# An antibody interface with a CPCC domain protein, residue by residue

The starting design is an antibody Fv modelled against a cysteine-rich CPCC domain-containing protein from Enterobacterales. All structures and shifts in binding described here come from computation, not measurement.

Target sequence: MIEKRSCLLPLEVGCAACHYLVFKDKKESFFEICPVCGWQNDGTKGNEYSGCNHSSMNDYRQTEDFEKNCLANSTFYIKSP

Starting design: VH: QVQLQESGPGLVKPSETLSLTCTVSGFTDTYSLIHWVRQAPGKGLEWLGVIYDPEIIHYNTPFTSRLTISVDTSKNQFSLKLSSVTAADTAVYYCARTDPSMDTHWGQGTLVTVSS VL: EIVLTQSPDFQSVTPKEKVTITCRASQSVIDLLHWYQQKPDQSPKLLIKHASELMSGIPSRFSGSGSGTDFTLTINSLEAEDAATYYCQQMYTARSTFGQGTKLEIK

The two are predicted to dock like this:
């Protein structure tokens, strides 16, 4: 697993909240915490309440923590088109 | 209310495949984590795997070579198949559904005995 | 794999006494730790989700606390119907795990 921490390749699946490409595939993304924004990708989206995140995705994306996490942690990741 | 019901043969011969279904009713929504859990007589709960949709399935590591979990979306039925069974696979088998709020509802369980 | 270790394995208790059961995770699960009660020949019943959130219909004598790796289930004044086996469960990852269980019996 030489590329285990590679932030640019071969990551092809984005976090549902921040859209940075942080996962190798869809199966590996499920229930994983995004290393950029901190959202746990549990399959909930939009205004649907996520128990494991204690928030809806839309509410989380409006927080200062979301913005700060993305600024701090996105350096080596590419955002999905 | 969400209701889950396990069904399948109660007796399976060694080396054969254990096959169970779980029928979920009472709610229809876009989010369902369906877990399979078993409990050998007098023992604790053992998590076997989870399915979110036909393509997102995770298994407990010791079972990856023998266990298949699937869903028939047309029937809202979830299936568990465990191949090459032995007496150690004798257990009560449960299905359970976790919703987005992390509320979890369990079926009644079904005993499967592996005996020659 | 995240291992959950409960303590004690077994406890015989007198009604009206306070009971404390602990669950220790091998790595942080934040608050994604849940408690179940299972009576003989019954399915597990969710008591507490997210370490401390009491489920609807569960008596207030039950409470939970902790985060990270160390969690506690407390029964403040034990009732006879609380005789059961209790399990903690983590859902921090897609591969969930259970603790080994704690059996409570009434003296």
């Amino acid at each position: 697993m030489i590329e285990k921490r590679s932030c640019l390749l071969p990551l092809e699946v984005g976090c549902a909240a921040c859209h940075y490409l942080v996962f190798k595939d869809k199966k590996e993304s499920f229930f994983e915490i995004c290393p950029v924004c901190g959202w746990q990708n549990d399959g909930t989206k939009g205004n649907e309440y996520s128990g494991c995140n204690h928030s809806s995705m839309n509410d989380y994306r409006q927080t200062e923590d979301f913005e700060k996490n993305c600024l701090a942690n996105s350096t080596f990741y590419i955002k999905s088109p | 209310q969400v209701q889950l019901q396990e069904s399948g043969p109660g007796l399976v011969k060694p080396s054969e495949t254990l096959s169970l279904t779980c029928t979920v009713s009472g709610f229809t929504d876009t989010y369902s984590l369906i877990h399979w859990v078993r409990q050998a007589p007098g023992k604790g709960l053992e998590w076997l795997g989870v399915i979110y949709d036909p393509e997102i399935i995770h298994y407990n590591t010791p079972f990856t070579s023998r266990l298949t979990i699937s869903v028939d979306t047309s029937k809202n039925q979830f299936s568990l198949k465990l191949s090459s069974v032995t007496a150690a696979d004798t257990a009560v088998y449960y299905c359970a559904r976790t919703d987005p709020s992390m509320d979890t509802h369990w079926g009644q369980g079904t005993l499967v005995t592996v005996s020659s | 794999e995240i291992v959950l270790t409960q303590s004690p394995d077994f406890q015989s208790v007198t009604p009206k006494e306070k009971v404390t059961i602990t669950c220790r995770a091998s790595q942080s699960v934040i608050d994604l730790l849940h408690w179940y009660q299972q009576k003989p020949d019954q399915s597990p019943k969710l008591l507490i989700k997210h370490a401390s959130e009491l489920m609807s219909g569960i008596p207030s004598r039950f409470s939970g606390s902790g985060s990270g790796t160390d969690f506690t289930l407390t029964i403040n004044s034990l009732e006879a119907e609380d005789a059961a086996t209790y399990y903690c469960q983590q859902m921090y990852t897609a591969r969930s795990t259970f603790g080994q269980g704690t059996k409570l019996e009434i003296k």

The prefixes H: and L: mark the antibody's heavy and light chains, and residues without a prefix belong to the target. Numbering runs sequentially along each chain.

Target Phe30 lies against H:Leu33, H:Tyr52, H:Ile56 and L:Ala94, while CDR-H2 also reaches the helical residues Lys26 and Lys27. H:Tyr31 and H:Pro100 meet the target's loop residues between Asp42 and Glu48. H:Met102, L:Asp31, L:Leu32 and L:His50 gather around Gly51, Cys52 and His54, and L:Tyr92 rests on the strand residues Ile33 and Gln40.

## The heavy-chain loops CDR-H3 and CDR-H2

The first mutant changes H:proline 100 to arginine in CDR-H3. The proline lies against Thr44 and Glu48 and shares a backbone hydrogen bond with Gly51. Introduced into the binder, the change gives a predicted affinity that is greatly improved, and this mutant becomes the incumbent, the best design so far and the base for further changes. Arginine keeps those contacts, reaches Tyr49 and forms a salt bridge with Glu48. Elsewhere, H:Tyr31 gains packing against Asp42, and H:His58 against Glu28. A long, positive side chain probably suits this acidic loop.

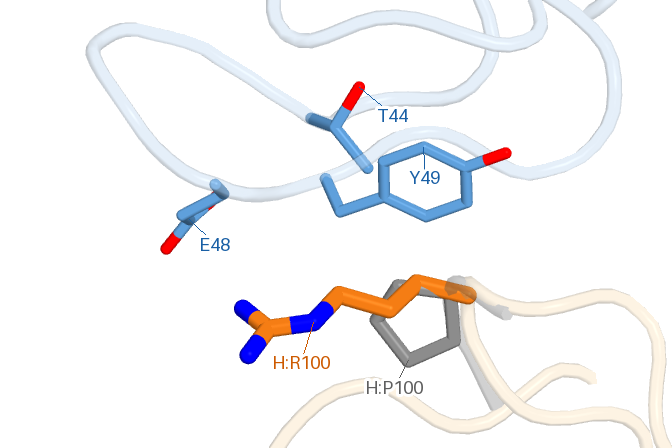
H:proline 100 to arginine, with the old side chain in gray, the new one in orange, and target Thr44, Glu48 and Tyr49 in blue. Dashes in these pictures mark polar contacts in a single prediction; the text follows the consensus of the predictions, so the two can differ.

In CDR-H2, changing H:tyrosine 52 to valine replaces a ring that rests on Phe30. For the binder carrying valine, predicted association is strongly disfavored relative to the incumbent. Valine still touches Phe30, but a small, branched side chain probably cannot cover it as a broad ring does.

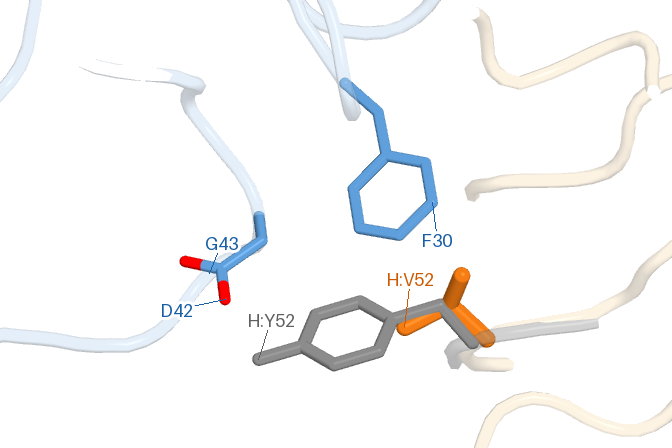
H:tyrosine 52 to valine, beside target Phe30, Asp42 and Gly43.

Next comes H:arginine 100 to leucine, replacing the side chain that spans Thr44, Glu48 and Tyr49. The predicted outcome is a loss of affinity, so arginine stays. Leucine retains only the Thr44 contact and the backbone bond to Gly51, which suggests that hydrophobic bulk cannot replace arginine's reach and charge.

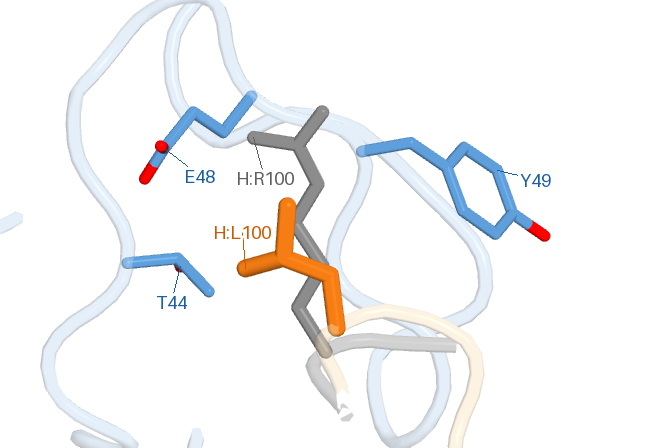
H:arginine 100 to leucine, beside target Thr44, Glu48 and Tyr49.

One position along, H:serine 101 to aspartate alters a residue that only grazes Tyr49 and Gly51. With this change, predicted affinity holds, and the incumbent is kept. Aspartate makes the same glancing contacts, so its charge appears to find neither a partner nor a conflict.

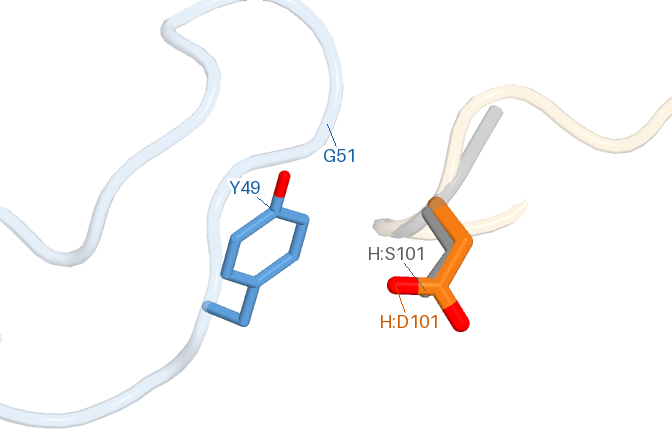
H:serine 101 to aspartate, near target Tyr49 and Gly51.

## Around target Cys52, Phe30 and Lys27

In CDR-L1, L:leucine 32 to phenylalanine changes a residue that sits against Cys52. Set against the incumbent, this mutant is predicted to bind far more weakly. The ring keeps Cys52 and adds Gln40, so lost contacts do not explain the result. A rigid aromatic group may simply fit this space less well than leucine.

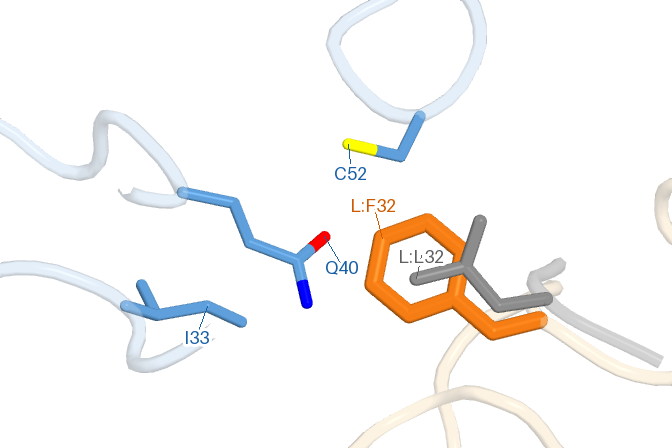
L:leucine 32 to phenylalanine, with target Ile33, Gln40 and Cys52.

Changing L:alanine 94 to phenylalanine enlarges a CDR-L3 residue that, in the incumbent, only brushes Phe30 and Phe31. Once in the binder, it leaves predicted affinity conserved, and alanine stays. The new ring packs against both target rings, while H:His58 loses its packing against Lys27. The gain and the loss may cancel.

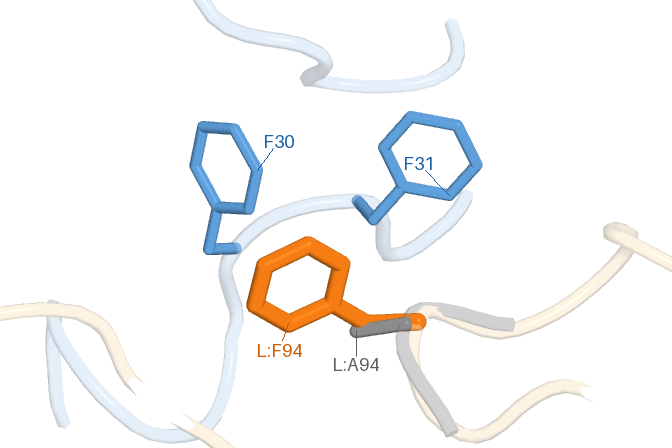
L:alanine 94 to phenylalanine, with target Phe30 and Phe31.

Back in CDR-H2, H:tyrosine 52 to isoleucine offers Phe30 a partner slightly larger than valine in place of the ring. Modelled association is heavily disfavored relative to the incumbent. Isoleucine maintains contact with Phe30, which suggests that the shape of this contact matters as well as its hydrophobic character.

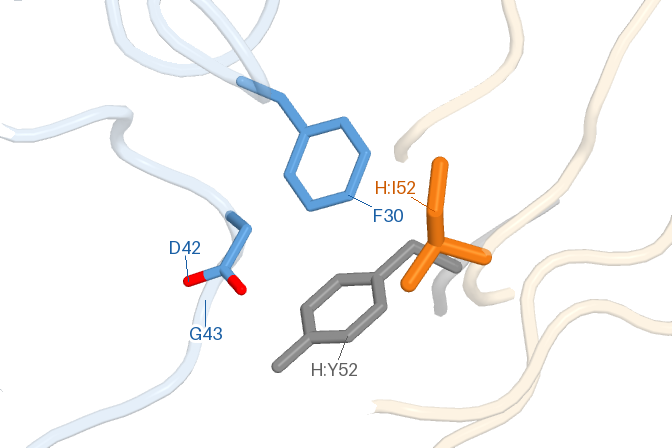
H:tyrosine 52 to isoleucine, with target Phe30, Asp42 and Gly43.

Changing H:tyrosine 52 to methionine swaps the same ring on Phe30 for a flexible, unbranched chain. The prediction is a large loss of affinity. Methionine also reaches Phe30, so contact alone does not explain the drop. All three replacements lack an aromatic face and the hydroxyl that could bond to the Gly43 backbone. Either may matter, although the tyrosine's bond to Gly43, seen in the starting model, is not evident in this incumbent.

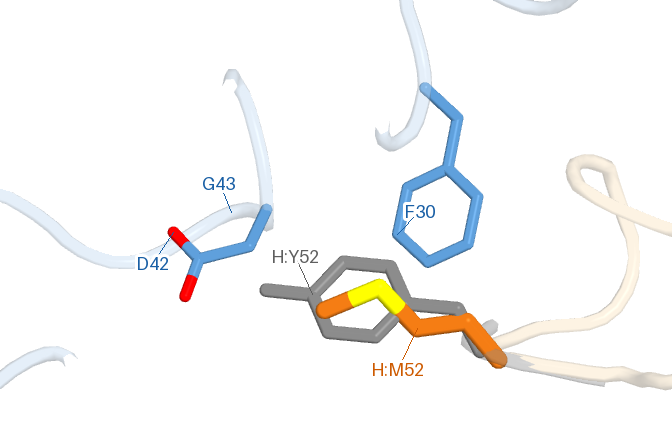
H:tyrosine 52 to methionine, near target Phe30, Asp42 and Gly43.

Farther along CDR-H2 comes H:histidine 58 to asparagine. The histidine hydrogen-bonds to the Lys27 backbone and leans on Lys27 and Glu28. After the change, computed affinity holds steady, and histidine is retained. Asparagine gives up those contacts and merely skims Phe30, while L:Ala94 gains a contact with Phe31 and H:Met102 loses one. The histidine's interactions seem to contribute little overall.

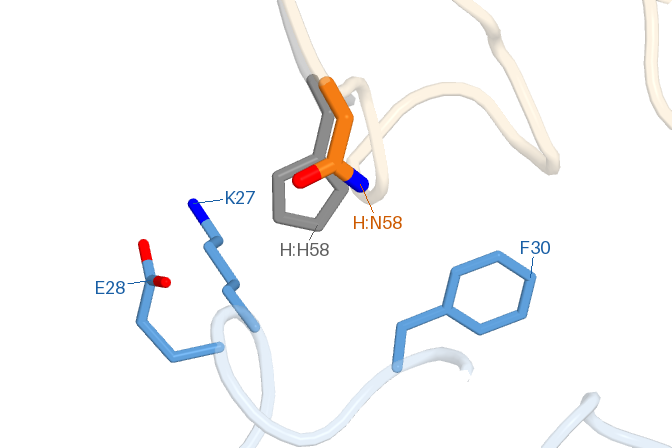
H:histidine 58 to asparagine, with target Lys27, Glu28 and Phe30.

In the same loop, H:glutamate 55 to proline replaces a residue that scarcely reaches Lys27. Compared with the incumbent, the mutant is expected to bind more weakly. Proline makes no lasting target contact. Around it, H:Tyr52 gains packing against Gly43 and L:Ala94 against Phe30, while H:His58 loses Glu28. These scattered shifts suggest that proline's constrained backbone disturbs the loop, though the lost charge could also matter.

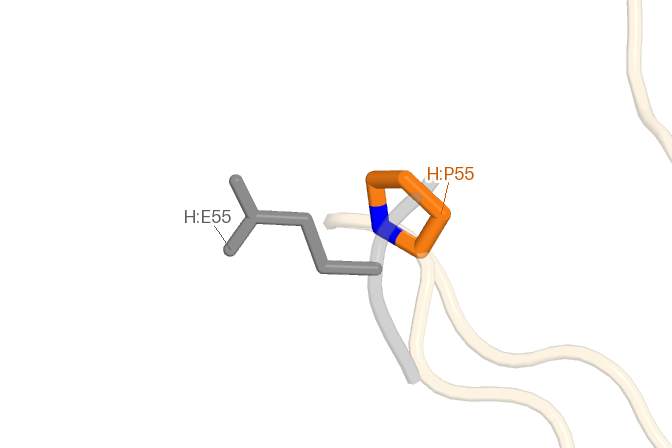
H:glutamate 55 to proline, with no target residue close enough to draw.

Returning to CDR-L1, L:leucine 32 to tyrosine puts a hydroxyl-bearing ring where leucine meets Cys52. The change gives a predicted affinity that is severely compromised. Tyrosine leaves Cys52 and lies against Ile33 and Gln40 instead. As with phenylalanine, the ring appears hard to accommodate in leucine's place.

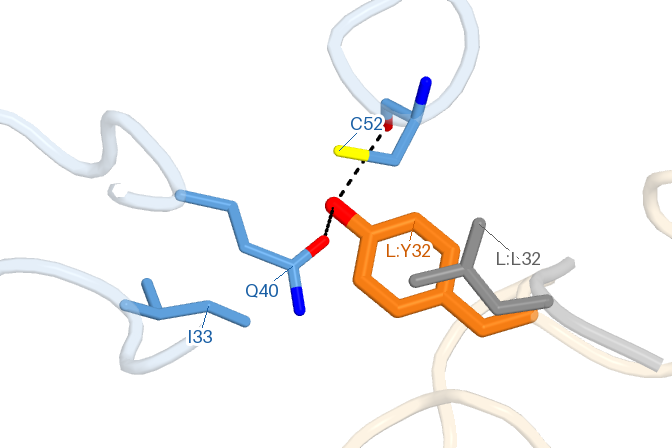
L:leucine 32 to tyrosine, beside target Ile33, Gln40 and Cys52.

Changing H:histidine 58 to lysine revisits the residue that touches Lys27 and Glu28. For this mutant, predicted association is on par with the incumbent, which is kept. Lysine preserves the hydrogen bond to the Lys27 backbone but loses the packing, and L:Ala94 gains contact with Phe31. No salt bridge to Glu28 appears, so a nearby opposite charge does not guarantee a pairing.

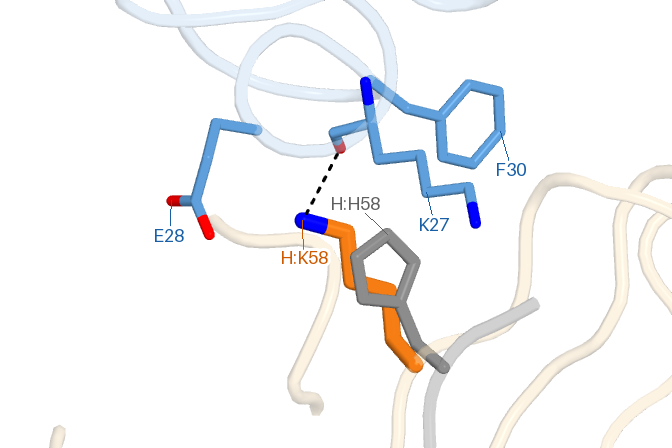
H:histidine 58 to lysine, near target Lys27, Glu28 and Phe30.

## Target Tyr49 and the strands

In CDR-H3, H:serine 101 to tyrosine places a large ring where serine lightly touches Tyr49 and Gly51. The predicted outcome is a gain of affinity, and the mutant becomes the incumbent. The new ring packs against Tyr49, and neighboring H:Arg100 gains a hydrogen bond to that residue's backbone. Tyrosine probably bridges a gap that serine and aspartate are too short to close.

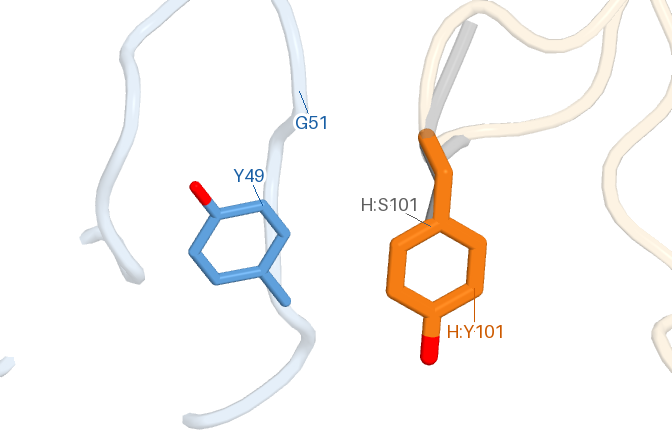
H:serine 101 to tyrosine, beside target Tyr49 and Gly51.

In CDR-L3, the next change is L:tyrosine 92 to arginine. The tyrosine rests on Ile33, and its backbone hydrogen-bonds to Gln40. As a result of the change, predicted affinity increases, and this mutant takes over as incumbent. Arginine keeps both interactions and adds a hydrogen bond to the Phe31 backbone. Its hydrocarbon stem likely stands in for the ring while its tip supplies the extra bond.

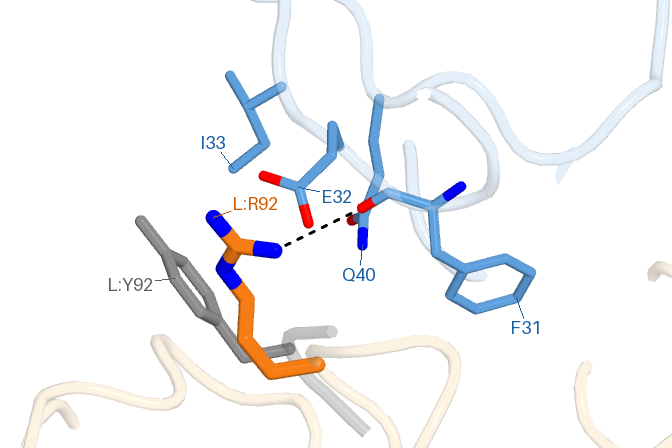
L:tyrosine 92 to arginine, with target Phe31, Glu32, Ile33 and Gln40.

Changing L:leucine 32 to tryptophan brings the largest aromatic side chain to the Cys52 contact. Against the incumbent, the mutant is predicted to bind less tightly. Tryptophan keeps Cys52, packs against Gln40 and hydrogen-bonds to it, while the H:Ile57 backbone gains a bond to Lys27. These additions may explain why the penalty is milder than for the other rings, yet none of the three matches leucine.

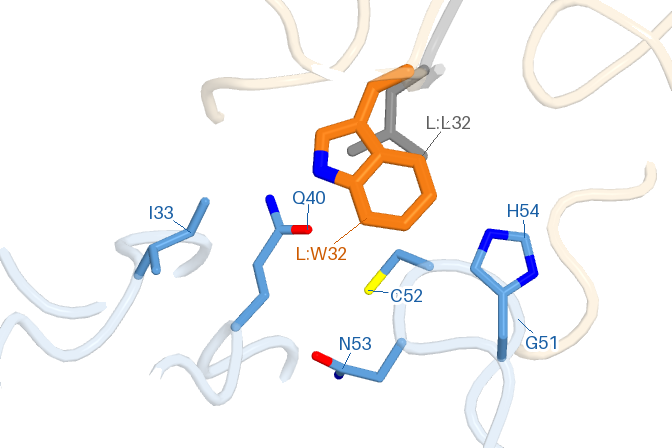
L:leucine 32 to tryptophan, among target Ile33, Gln40, Gly51, Cys52, Asn53 and His54.

## Near target Asp42 and Glu28

In CDR-H1, H:tyrosine 31 to glutamine replaces a residue that lies across Asp42, Gly43 and Thr44 and hydrogen-bonds to the Asp42 backbone. Introduced into the binder, glutamine compromises predicted affinity, so tyrosine stays. Glutamine bonds to the Gly43 backbone instead and loses the packing. A substitute hydrogen bond apparently cannot make up for the ring's coverage of the loop.

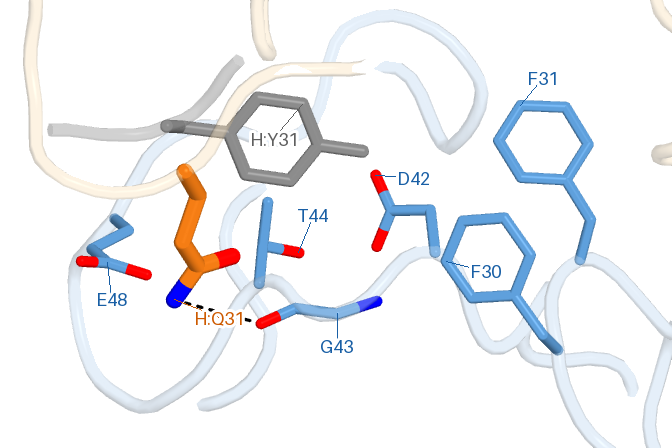
H:tyrosine 31 to glutamine, with target Phe30, Phe31, Asp42, Gly43, Thr44 and Glu48.

Changing L:arginine 95 to lysine keeps the charge of a CDR-L3 residue in marginal contact with Glu28. Modelled association is level with the incumbent, which remains in place. Lysine has no persistent target contact, and there was probably little to lose here.

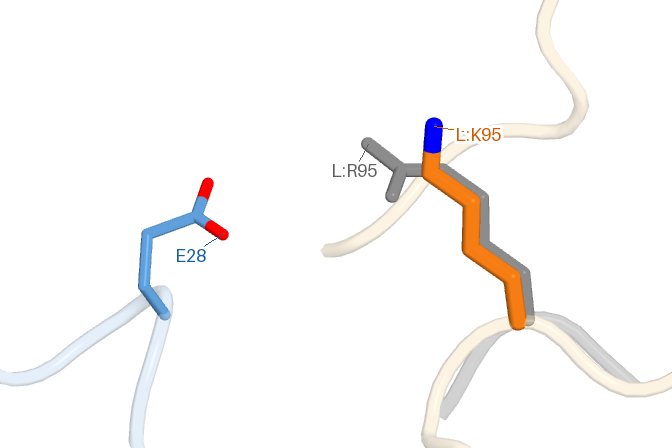
L:arginine 95 to lysine, near target Glu28.

## The whole interface

The best design carries three changes: H:proline 100 to arginine, H:serine 101 to tyrosine and L:tyrosine 92 to arginine. It is predicted to bind far better than the starting design, and its interface is modelled with confidence.

Final design: VH: QVQLQESGPGLVKPSETLSLTCTVSGFTDTYSLIHWVRQAPGKGLEWLGVIYDPEIIHYNTPFTSRLTISVDTSKNQFSLKLSSVTAADTAVYYCARTDRYMDTHWGQGTLVTVSS VL: EIVLTQSPDFQSVTPKEKVTITCRASQSVIDLLHWYQQKPDQSPKLLIKHASELMSGIPSRFSGSGSGTDFTLTINSLEAEDAATYYCQQMRTARSTFGQGTKLEIK

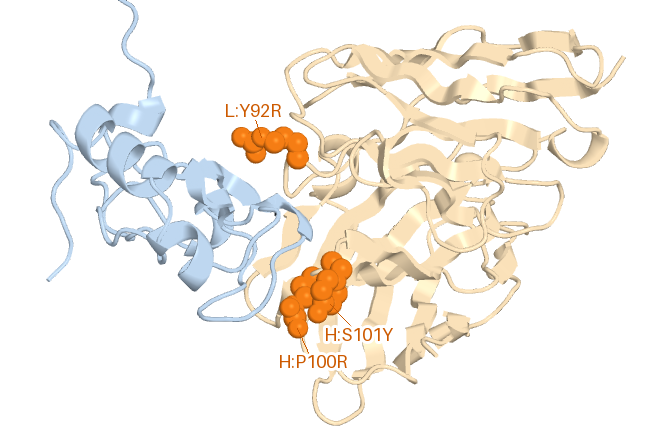
The final complex, with the target in pale blue, the binder in pale orange and the side chains that differ from the start as orange spheres.

The predictions favor a binder that covers the target from Asp42 to Tyr49 with large side chains able to both pack and hydrogen-bond: H:Tyr31, H:Arg100 and H:Tyr101. In the final model, H:Arg100 packs against Thr44 and Glu48 and bonds to the Tyr49 backbone without the earlier salt bridge, so its reach may matter as much as its charge. The predictions also favor aromatic H:Tyr52 against Phe30, aliphatic L:Leu32 against Cys52, and a long hydrogen-bond donor, L:Arg92, lying along Ile33 to reach the Phe31 backbone. H:Leu33, H:Ile56, H:Met102, L:Asp31 and L:His50 complete the interface, though their preferences are untested.

The changes tried at H:His58, L:Ala94 and L:Arg95 make little predicted difference. The models disfavor non-aromatic replacements for H:Tyr52, aromatic ones for L:Leu32, glutamine for H:Tyr31, leucine or proline for H:Arg100, and proline for H:Glu55. Extra contacts alone are not enough: the favored changes keep a position's existing target partners and extend its reach to a nearby side chain or backbone group.